# Designing a minibinder against TsaE

The target is TsaE, a tRNA threonylcarbamoyladenosine biosynthesis protein from the Parcubacteria group. The binding site spans a helix near its N-terminus, neighbouring strands and a loop near its C-terminus.

Target sequence: MFERLEIVTKTADETKKTAAALGIELKRERRQINALIIALEGHLGSGKTTFIQGLAEGMGVKENVLSPTFLILKQFFLKSGRYKNLYHIDAYRLKNPGEMIELGFKDLINDPENIIVIEWADKIRKILLKDTIWIKFYNLGGDKRKILINLKLKIQNSKP

The binder has 64 residues, forming two helices and a short tail.

Starting sequence: MSIRAEYAAAARQTSAALRRLIDLKDAARERGDPELERQAEQAVDRFIDLFAFLFRLRTYVPDD

This is the structural model for those sequences.
Amino acid sequence: MFERLEIVTKTADETKKTAAALGIELKRERRQINALIIALEGHLGSGKTTFIQGLAEGMGVKENVLSPTFLILKQFFLKSGRYKNLYHIDAYRLKNPGEMIELGFKDLINDPENIIVIEWADKIRKILLKDTIWIKFYNLGGDKRKILINLKLKIQNSKP
Amino acid sequence: MSIRAEYAAAARQTSAALRRLIDLKDAARERGDPELERQAEQAVDRFIDLFAFLFRLRTYVPDD
């Protein structure tokens, strides 16, 4: 069983602030071989786009970040630190993971200077790396959201 | 307690505290207490920062 961190936010601002703080910390992670991949899943309106806007802001992106649903992929340049590029991918319209391969996804994931954020990432799960950070979003009504972040830690519940 | 168990517990407790602080901020707003709301918001912001830092800390937790 993998441990998950849970955050319940009550406003879009809280979701954005949480994502911005994560963006700051994720830019400090070391990558040696592959890109830092952040995979988002959740229904339409579950807070994914708001979260990505905050994440990008925390990483220093000043542009408006809009889901690239029709373009599939948008690149933002990062000015300082370990990473040079933030790629925002929206997998919603993909028919199969092979379409991502045709766009050069292998080269993107094999570059440790890249951070890659993927909306609707469950549609391409088969081609994502094992150390992908998975974040799942739930709409709890109104502006209230639940955000689950997988820690990739196996926790044994054998005894306290 | 293993290093993984100690880390997981700290992360869970930080997330739980953050939820309670968000509730406190909302209660202050509904009560019409702007000073308590402002103080609670500062606490929320500090715990958000701690939560994000703890997430990066996972990269140092050994596999057991």
């Amino acid at each position: 069983m993998f441990e998950r961190l849970e955050i319940v936010t009550k406003t879009a601002d809280e979701t954005k602030k949480t994502a911005a703080a994560l963006g700051i910390e994720l830019k400090r992670e070391r990558r040696q071989i592959n890109a830092l991949i952040i995979a988002l899943e959740g229904h339409l309106g579950s807070g994914k786009t708001t979260f990505i806007q905050g994440l990008a802001e925390g990483m220093g992106v000043k542009e408006n970040v809009l889901s690239p649903t029709f373009l599939i992929l948008k690149q933002f340049f990062l000015k300082s630190g370990r990473y040079k590029n933030l790629y925002h991918i929206d997998a919603y319209r993909l028919k199969n993971p092979g379409e991502m391969i045709e766009l050069g996804f292998k080269d993107l994931i094999n570059d440790p200077e890249n951070i890659i954020v993927i909306e609707w990432a469950d549609k391409i799960r088969k081609i994502l790396l094992k150390d992908t950070i998975w974040i799942k979003f739930y709409n709890l009504g109104g502006d209230k959201r639940k955000i689950l972040i997988n820690l990739k830690l196996k926790i044994q519940n054998s005894k306290p | 307690m293993s290093i993984r168990a100690e880390y997981a517990a700290a992360a869970r407790q930080t997330s739980a505290a953050l939820r309670r602080l968000i509730d406190l901020k909302d209660a202050a707003r509904e009560r019409g207490d702007p000073e308590l709301e402002r103080q609670a918001e500062q606490a929320v912001d500090r715990f958000i920062d701690l939560f994000a830092f703890l997430f990066r800390l996972r990269t140092y937790v050994p596999d057991d």

All structures and effects on binding here are computed predictions, not measurements. Each design is made from the parent, the best design so far. Target residues are always labelled as such; all others belong to the binder.

## Asparagine in place of Asp26, tyrosine in place of Arg58

Problem: Asp26, in the first helix, forms a salt bridge with target Lys10 but lies near the like charge of target Glu14. Arg58, in the second, pairs with target Glu29 and rests against target Ile133 and Leu151. Do these mutations favour or disfavour predicted binding?

Solution: They strongly disfavour predicted binding, and the parent stays. No reliable pose emerges. Removing the salt bridges may be responsible, though the mutations cannot be judged separately.

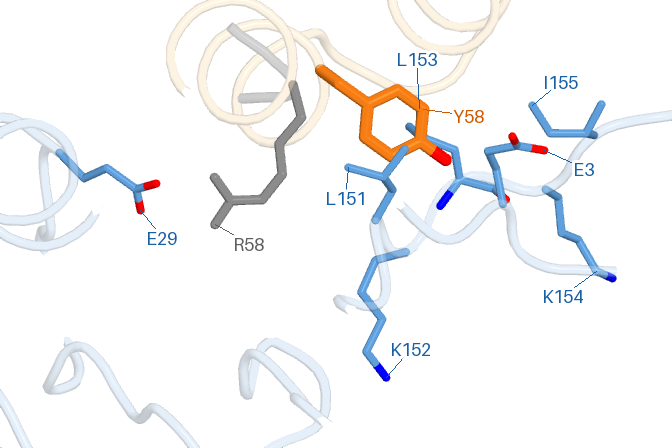
Tyrosine (orange) in place of Arg58 (gray), laid onto the parent's pose near target Glu29 and Leu151 (blue). Only one of the repeated predictions is pictured each time, with dashes for its possible hydrogen bonds; the text follows the consensus of the predictions, so the two can differ.

## Leucine in place of Phe55, tryptophan in place of Arg58

Problem: Phe55, in the second helix, sits among target Leu22, Leu26, Ile133, Ile149 and Leu151, beside Arg58's bridge to target Glu29. Would you expect a stronger or weaker binder?

Solution: A much weaker one is predicted, so neither mutation is kept. The binder cannot be placed with confidence. Leucine may underfill the hydrophobic patch, while tryptophan adds bulk and removes a charge.

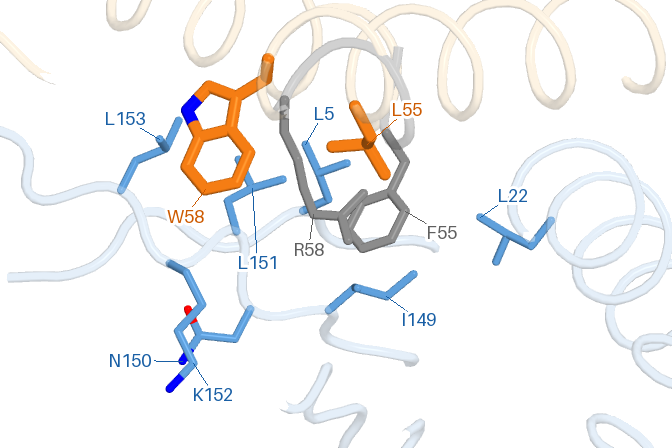
Leucine in place of Phe55 and tryptophan in place of Arg58, laid onto the parent's pose near target Leu22, Ile149 and Leu151.

## Tyrosine in place of Phe55, glutamate in place of Arg56

Problem: Phe55 occupies that hydrophobic patch, while Arg56 pairs with target Glu25 and lies against target Arg28 and Glu29. Are these mutations deleterious to modelled binding?

Solution: Yes, they are predicted to be severely deleterious, and both are dropped. The pose is uncertain. Plausibly, tyrosine buries a hydroxyl among nonpolar groups, or glutamate repels the target's acidic residues.

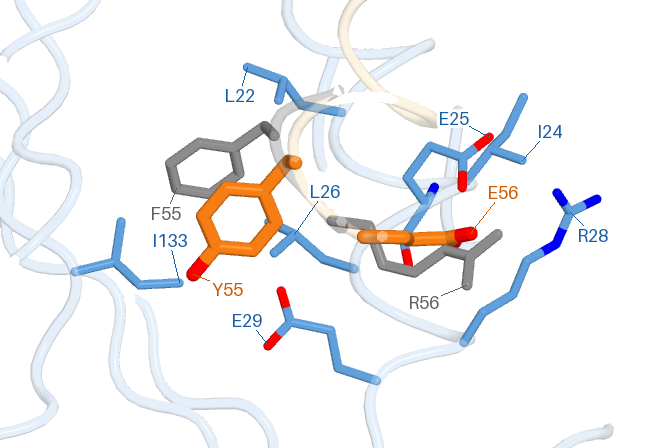
Tyrosine in place of Phe55 and glutamate in place of Arg56, laid onto the parent's pose near target Leu22, Glu25 and Glu29.

## Asparagine in place of Ile48, tyrosine in place of Phe51

Problem: In the second helix, Ile48 leans on target Lys17, and Phe51 contacts target Leu5, Ile7, Leu22 and Ile149. Do these mutations affect computed binding?

Solution: They seem to: computed binding weakens greatly, and the parent stands. There is no dependable pose, but both mutations add polar groups that may be costly to bury.

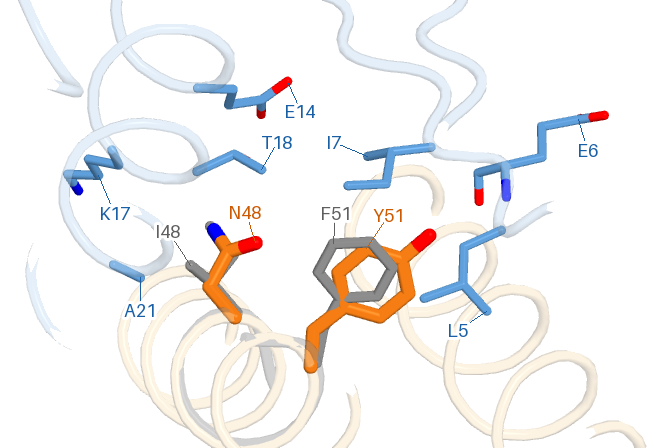
Asparagine in place of Ile48 and tyrosine in place of Phe51, laid onto the parent's pose near target Leu5, Ile7 and Lys17.

## Leucine in place of Ala11, valine in place of Ser15

Problem: In the first helix, Ala11 touches target Leu5, and Ser15 hydrogen-bonds to the backbone of target Glu6. Would you expect this design to lose grip?

Solution: No, its predicted grip tightens, and it becomes the parent. Leu11 reaches target Leu151 as well as target Leu5. Val15 gives up the hydrogen bond and only grazes the target strand, while Arg56 gains a hydrogen bond to the backbone of target Glu25. Fuller hydrophobic packing probably helps, though neither mutation is tested alone.

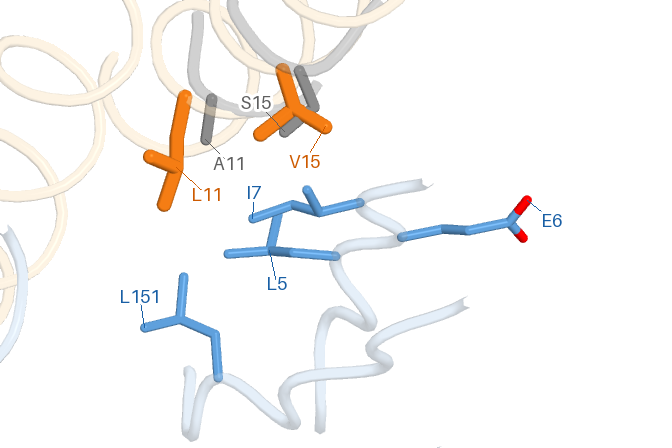
Leucine in place of Ala11 and valine in place of Ser15, with target Leu5, Glu6, Ile7 and Leu151.

## Serine in place of Asp23, methionine in place of Arg56

Problem: Asp23, in the first helix, pairs with target Lys10. Arg56 holds target Glu25 by both side chain and backbone. Do the mutations favour or disfavour predicted binding?

Solution: They heavily disfavour predicted binding and are discarded. Ser23 hardly reaches target Lys10, and Met56 keeps only packing against target Glu25. The lost salt bridges are a likely cause.

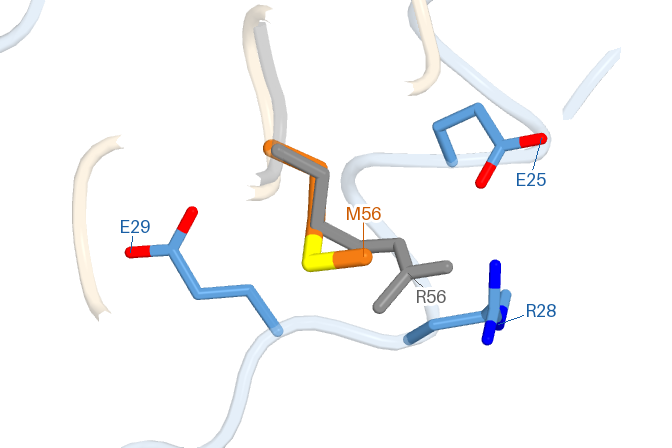
Methionine in place of Arg56, with target Glu25, Arg28 and Glu29.

## Lysine in place of Ala8, tyrosine in place of Phe47

Problem: Ala8, in the first helix, just brushes target Leu153. Phe47, in the second, makes no lasting target contact. Would you predict a stronger or weaker binder?

Solution: The prediction is stronger, and this design becomes the parent. Lys8 and the tail's Val61 now rest against target Leu153, while Tyr47 remains unengaged. Lysine's long hydrocarbon stem may help cover the target leucine, but an indirect contribution from tyrosine cannot be excluded.

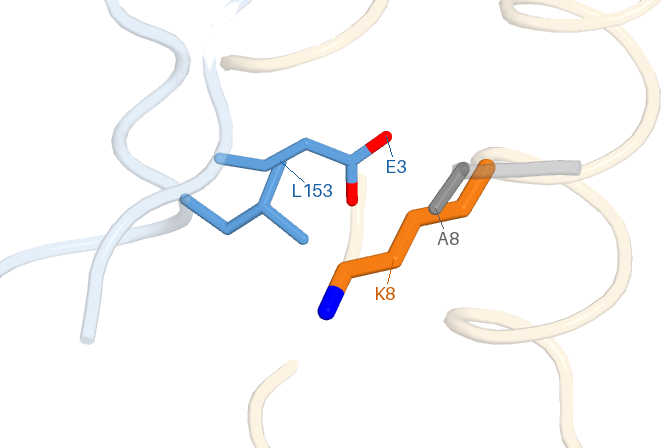
Lysine in place of Ala8, with target Glu3 and Leu153.

## Valine in place of Phe53, isoleucine in place of Phe55

Problem: Phe53, in the second helix, lies against target Glu25. Phe55 fills its patch, which in this parent includes target Leu5. Are these mutations deleterious to modelled binding?

Solution: Yes, modelled binding suffers badly, and the parent stays. No trustworthy pose is found. Smaller, beta-branched side chains may cover less surface and suit the helix less well.

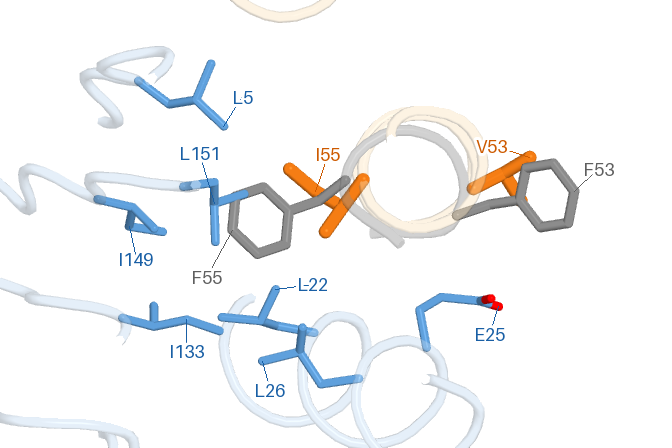
Valine in place of Phe53 and isoleucine in place of Phe55, with target Leu22, Glu25 and Ile149.

## Arginine in place of Gln42, isoleucine in place of Phe55

Problem: Gln42, in the second helix, has no consistent target partner, whereas Phe55 spans the hydrophobic patch. Does this pairing affect computed binding?

Solution: It appears to: computed binding falls sharply, and neither mutation is kept. The pose is unresolved. Suspicion falls on losing the ring, although arginine could also contribute.

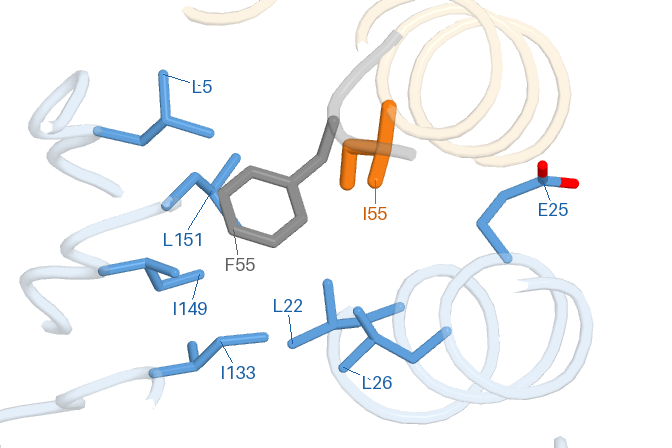
Isoleucine in place of Phe55, with target Leu22, Leu26, Ile133 and Leu151.

## Arginine in place of Lys8, histidine in place of Arg58

Problem: Lys8 covers target Leu153, and Arg58 bridges to target Glu29 while touching target Ile133 and Leu151. Would you expect this design to lose grip?

Solution: Yes, its predicted grip loosens greatly, so the parent remains. No convincing pose results. Histidine, shorter and mostly uncharged, probably cannot keep the bridge, though the other mutation may matter too.

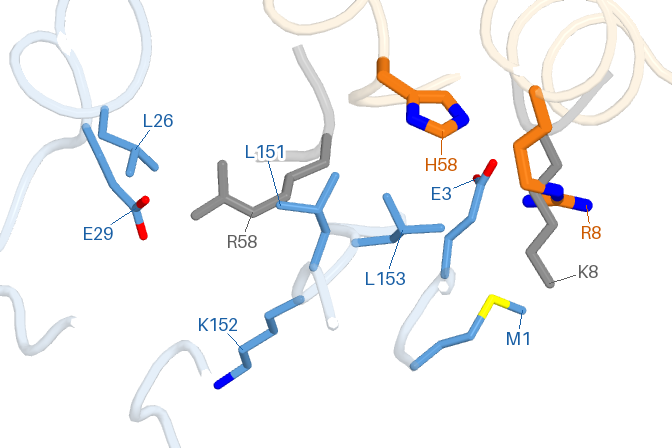
Arginine in place of Lys8 and histidine in place of Arg58, with target Glu3, Glu29 and Leu153.

## Alanine in place of Asp49, isoleucine in place of Phe55

Problem: Asp49, in the second helix, only skims target Ala21, while Phe55 reaches across the patch. Do these mutations favour or disfavour predicted binding?

Solution: They disfavour predicted binding and are dropped. Ala49 still skims target Ala21. Ile55 retains target Leu22 and Leu151 but loses target Leu5, Leu26, Ile133 and Ile149, suggesting that it cannot fill the ring's space. Tyr7 and Phe51 also lose some packing, although Thr59 and Asp63 gain some.

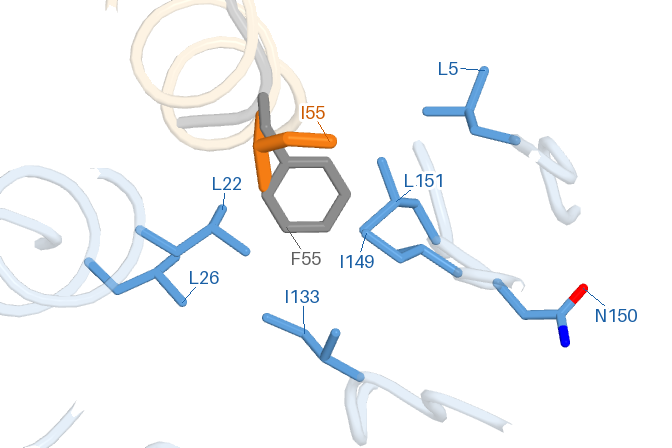
Isoleucine in place of Phe55, with target Leu5, Leu22, Ile149 and Leu151.

## Isoleucine in place of Phe55, proline in place of Asp63

Problem: Phe55 nestles in the patch, and Asp63, in the tail, scarcely meets target Lys154. Would you expect a stronger or weaker binder?

Solution: Far weaker, by prediction, and the parent stands. Pro63 settles against target Lys154 and Ile155, but Ile55 again reaches only target Leu22 and Leu151. Tyr7 and Leu11 both leave target Leu151. The thinned hydrophobic centre likely outweighs any gain at the tail.

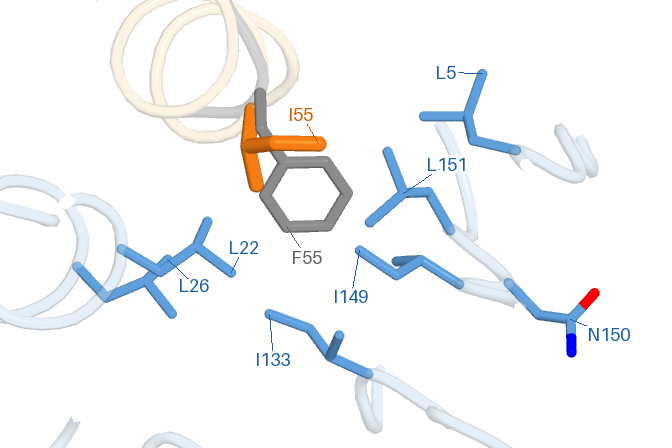
Isoleucine in place of Phe55, with target Leu22, Leu26, Ile149 and Leu151.

## Lysine in place of Pro34, valine in place of Thr59

Problem: At opposite ends of the second helix, Pro34 has no regular target contact and Thr59 touches target Glu29. Do these mutations affect modelled binding?

Solution: They do not appear to: modelled binding is about the same, and the parent is retained. Lys34 finds no partner, and Val59 still touches target Glu29, probably because valine resembles threonine in shape.

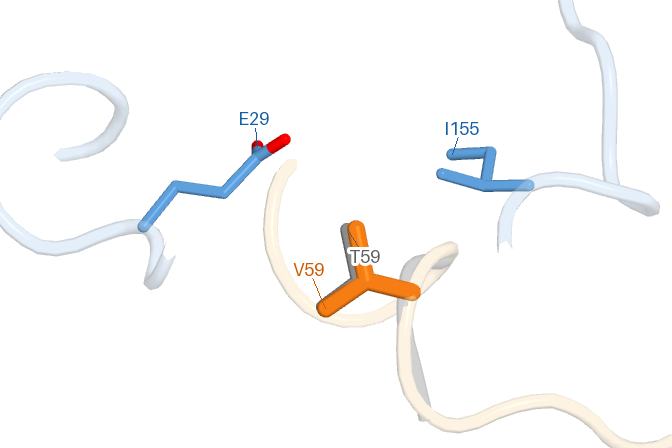
Valine in place of Thr59, with target Glu29 and Ile155.

## Tryptophan in place of Leu11, leucine in place of Phe51

Problem: Leu11 contacts target Leu5 and Leu151, and Phe51 contacts target Leu5, Ile7, Leu22 and Ile149. Are these mutations deleterious to computed binding?

Solution: Yes, computed binding is far poorer, and both are discarded. Trp11 trades target Leu151 for target Ile7 and a hydrogen bond to the backbone of target Glu6. Leu51 keeps only target Ile7. A ring added on one helix apparently does not replace the packing removed from the other.

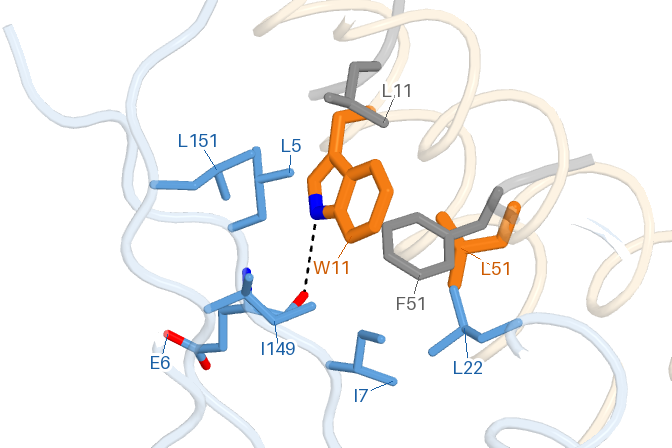
Tryptophan in place of Leu11 and leucine in place of Phe51, with target Leu5, Ile7, Leu22 and Leu151.

## Methionine in place of Ile22, histidine in place of Arg58

Problem: Ile22, in the first helix, lies against target Lys10 and Glu14. Arg58 engages target Glu29, Ile133 and Leu151. Would you expect this design to lose grip?

Solution: Yes, its predicted grip is much looser, and the parent stays. Met22 exchanges target Lys10 for target Thr9. His58 hydrogen-bonds to the backbone of target Lys152 but loses target Glu29 and Ile133, while Tyr7 leaves target Leu151 and Leu153. The missing bridge and reduced packing may both contribute.

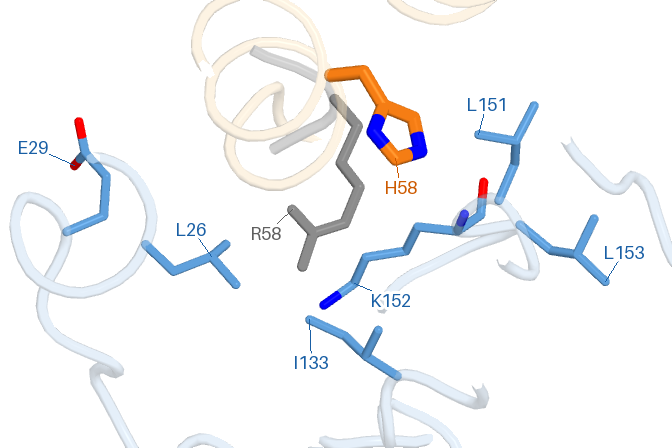
Histidine in place of Arg58, with target Glu29, Ile133, Leu151 and Lys152.

## Asparagine in place of Arg19, proline in place of Asp63

Problem: Arg19, in the first helix, rests on target Val8, and Asp63 grazes target Lys154. Do these mutations favour or disfavour predicted binding?

Solution: They favour predicted binding, giving a new parent. Asn19 hydrogen-bonds to the backbone of target Glu6 and Val8, and Pro63 lies against target Lys154 and Gln156. Val15, Leu18 and Ile48 also gain packing. A short amide plausibly suits the target strand's edge, and proline may steady the tail, but their shares are unknown.

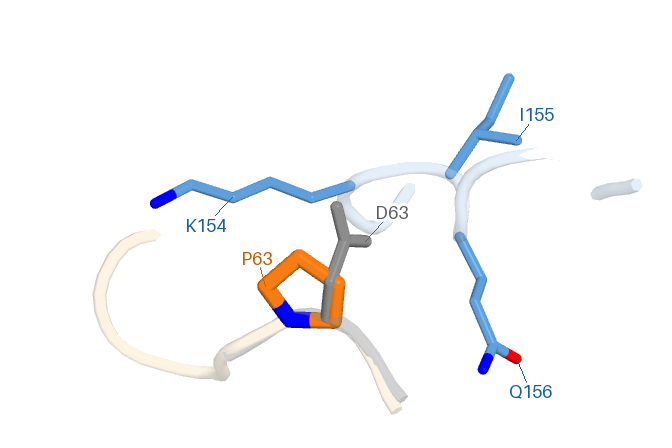
Proline in place of Asp63, with target Lys154, Ile155 and Gln156.

## Tryptophan in place of Asn19, aspartate in place of Phe53

Problem: Asn19 bonds to the backbone of target Glu6 and Val8, and Phe53 leans on target Glu25. Would you predict a stronger or weaker binder?

Solution: The prediction is much weaker, and neither mutation is kept. No reliable pose emerges. Tryptophan probably cannot reproduce the amide's hydrogen bonds, and aspartate may repel target Glu25.

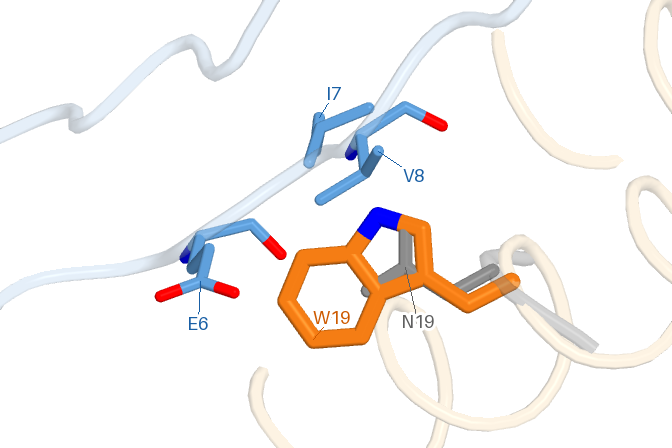
Tryptophan in place of Asn19, laid onto the parent's pose near target Glu6, Ile7 and Val8.

## What this target wants from a binder

The best design carries Lys8, Leu11, Val15, Asn19, Tyr47 and Pro63. It is predicted to bind far better than the start, with a confidently modelled interface.

Final sequence: MSIRAEYKAALRQTVAALNRLIDLKDAARERGDPELERQAEQAVDRYIDLFAFLFRLRTYVPPD

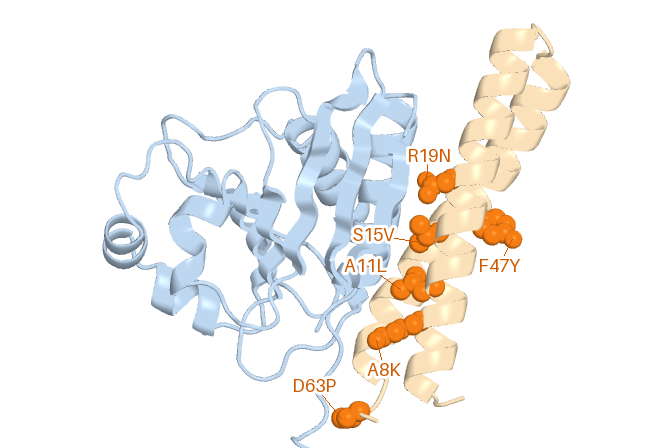
The final complex, with the target pale blue, the binder pale orange and side chains that differ from the start as orange spheres.

The predictions favour a hydrophobic centre, with Phe51 and Phe55 filling the patch around target Leu22 and Ile149. Leu11 extends it over target Leu5 and Leu151, while Tyr7 and Lys8 cover target Leu153.

Around that centre they favour complementary charges: Asp23 and Asp26 facing target Lys10, and Arg56 and Arg58 facing target Glu25 and Glu29. A short amide at binder position 19 is favoured together with proline in the tail, and positions 34 and 59 appear tolerant.

The predictions argue against shrinking the central phenylalanines, giving them hydroxyls, removing those salt bridges or placing acids beside target Glu25. Because the mutations all come in pairs, each preference at a single position remains an inference.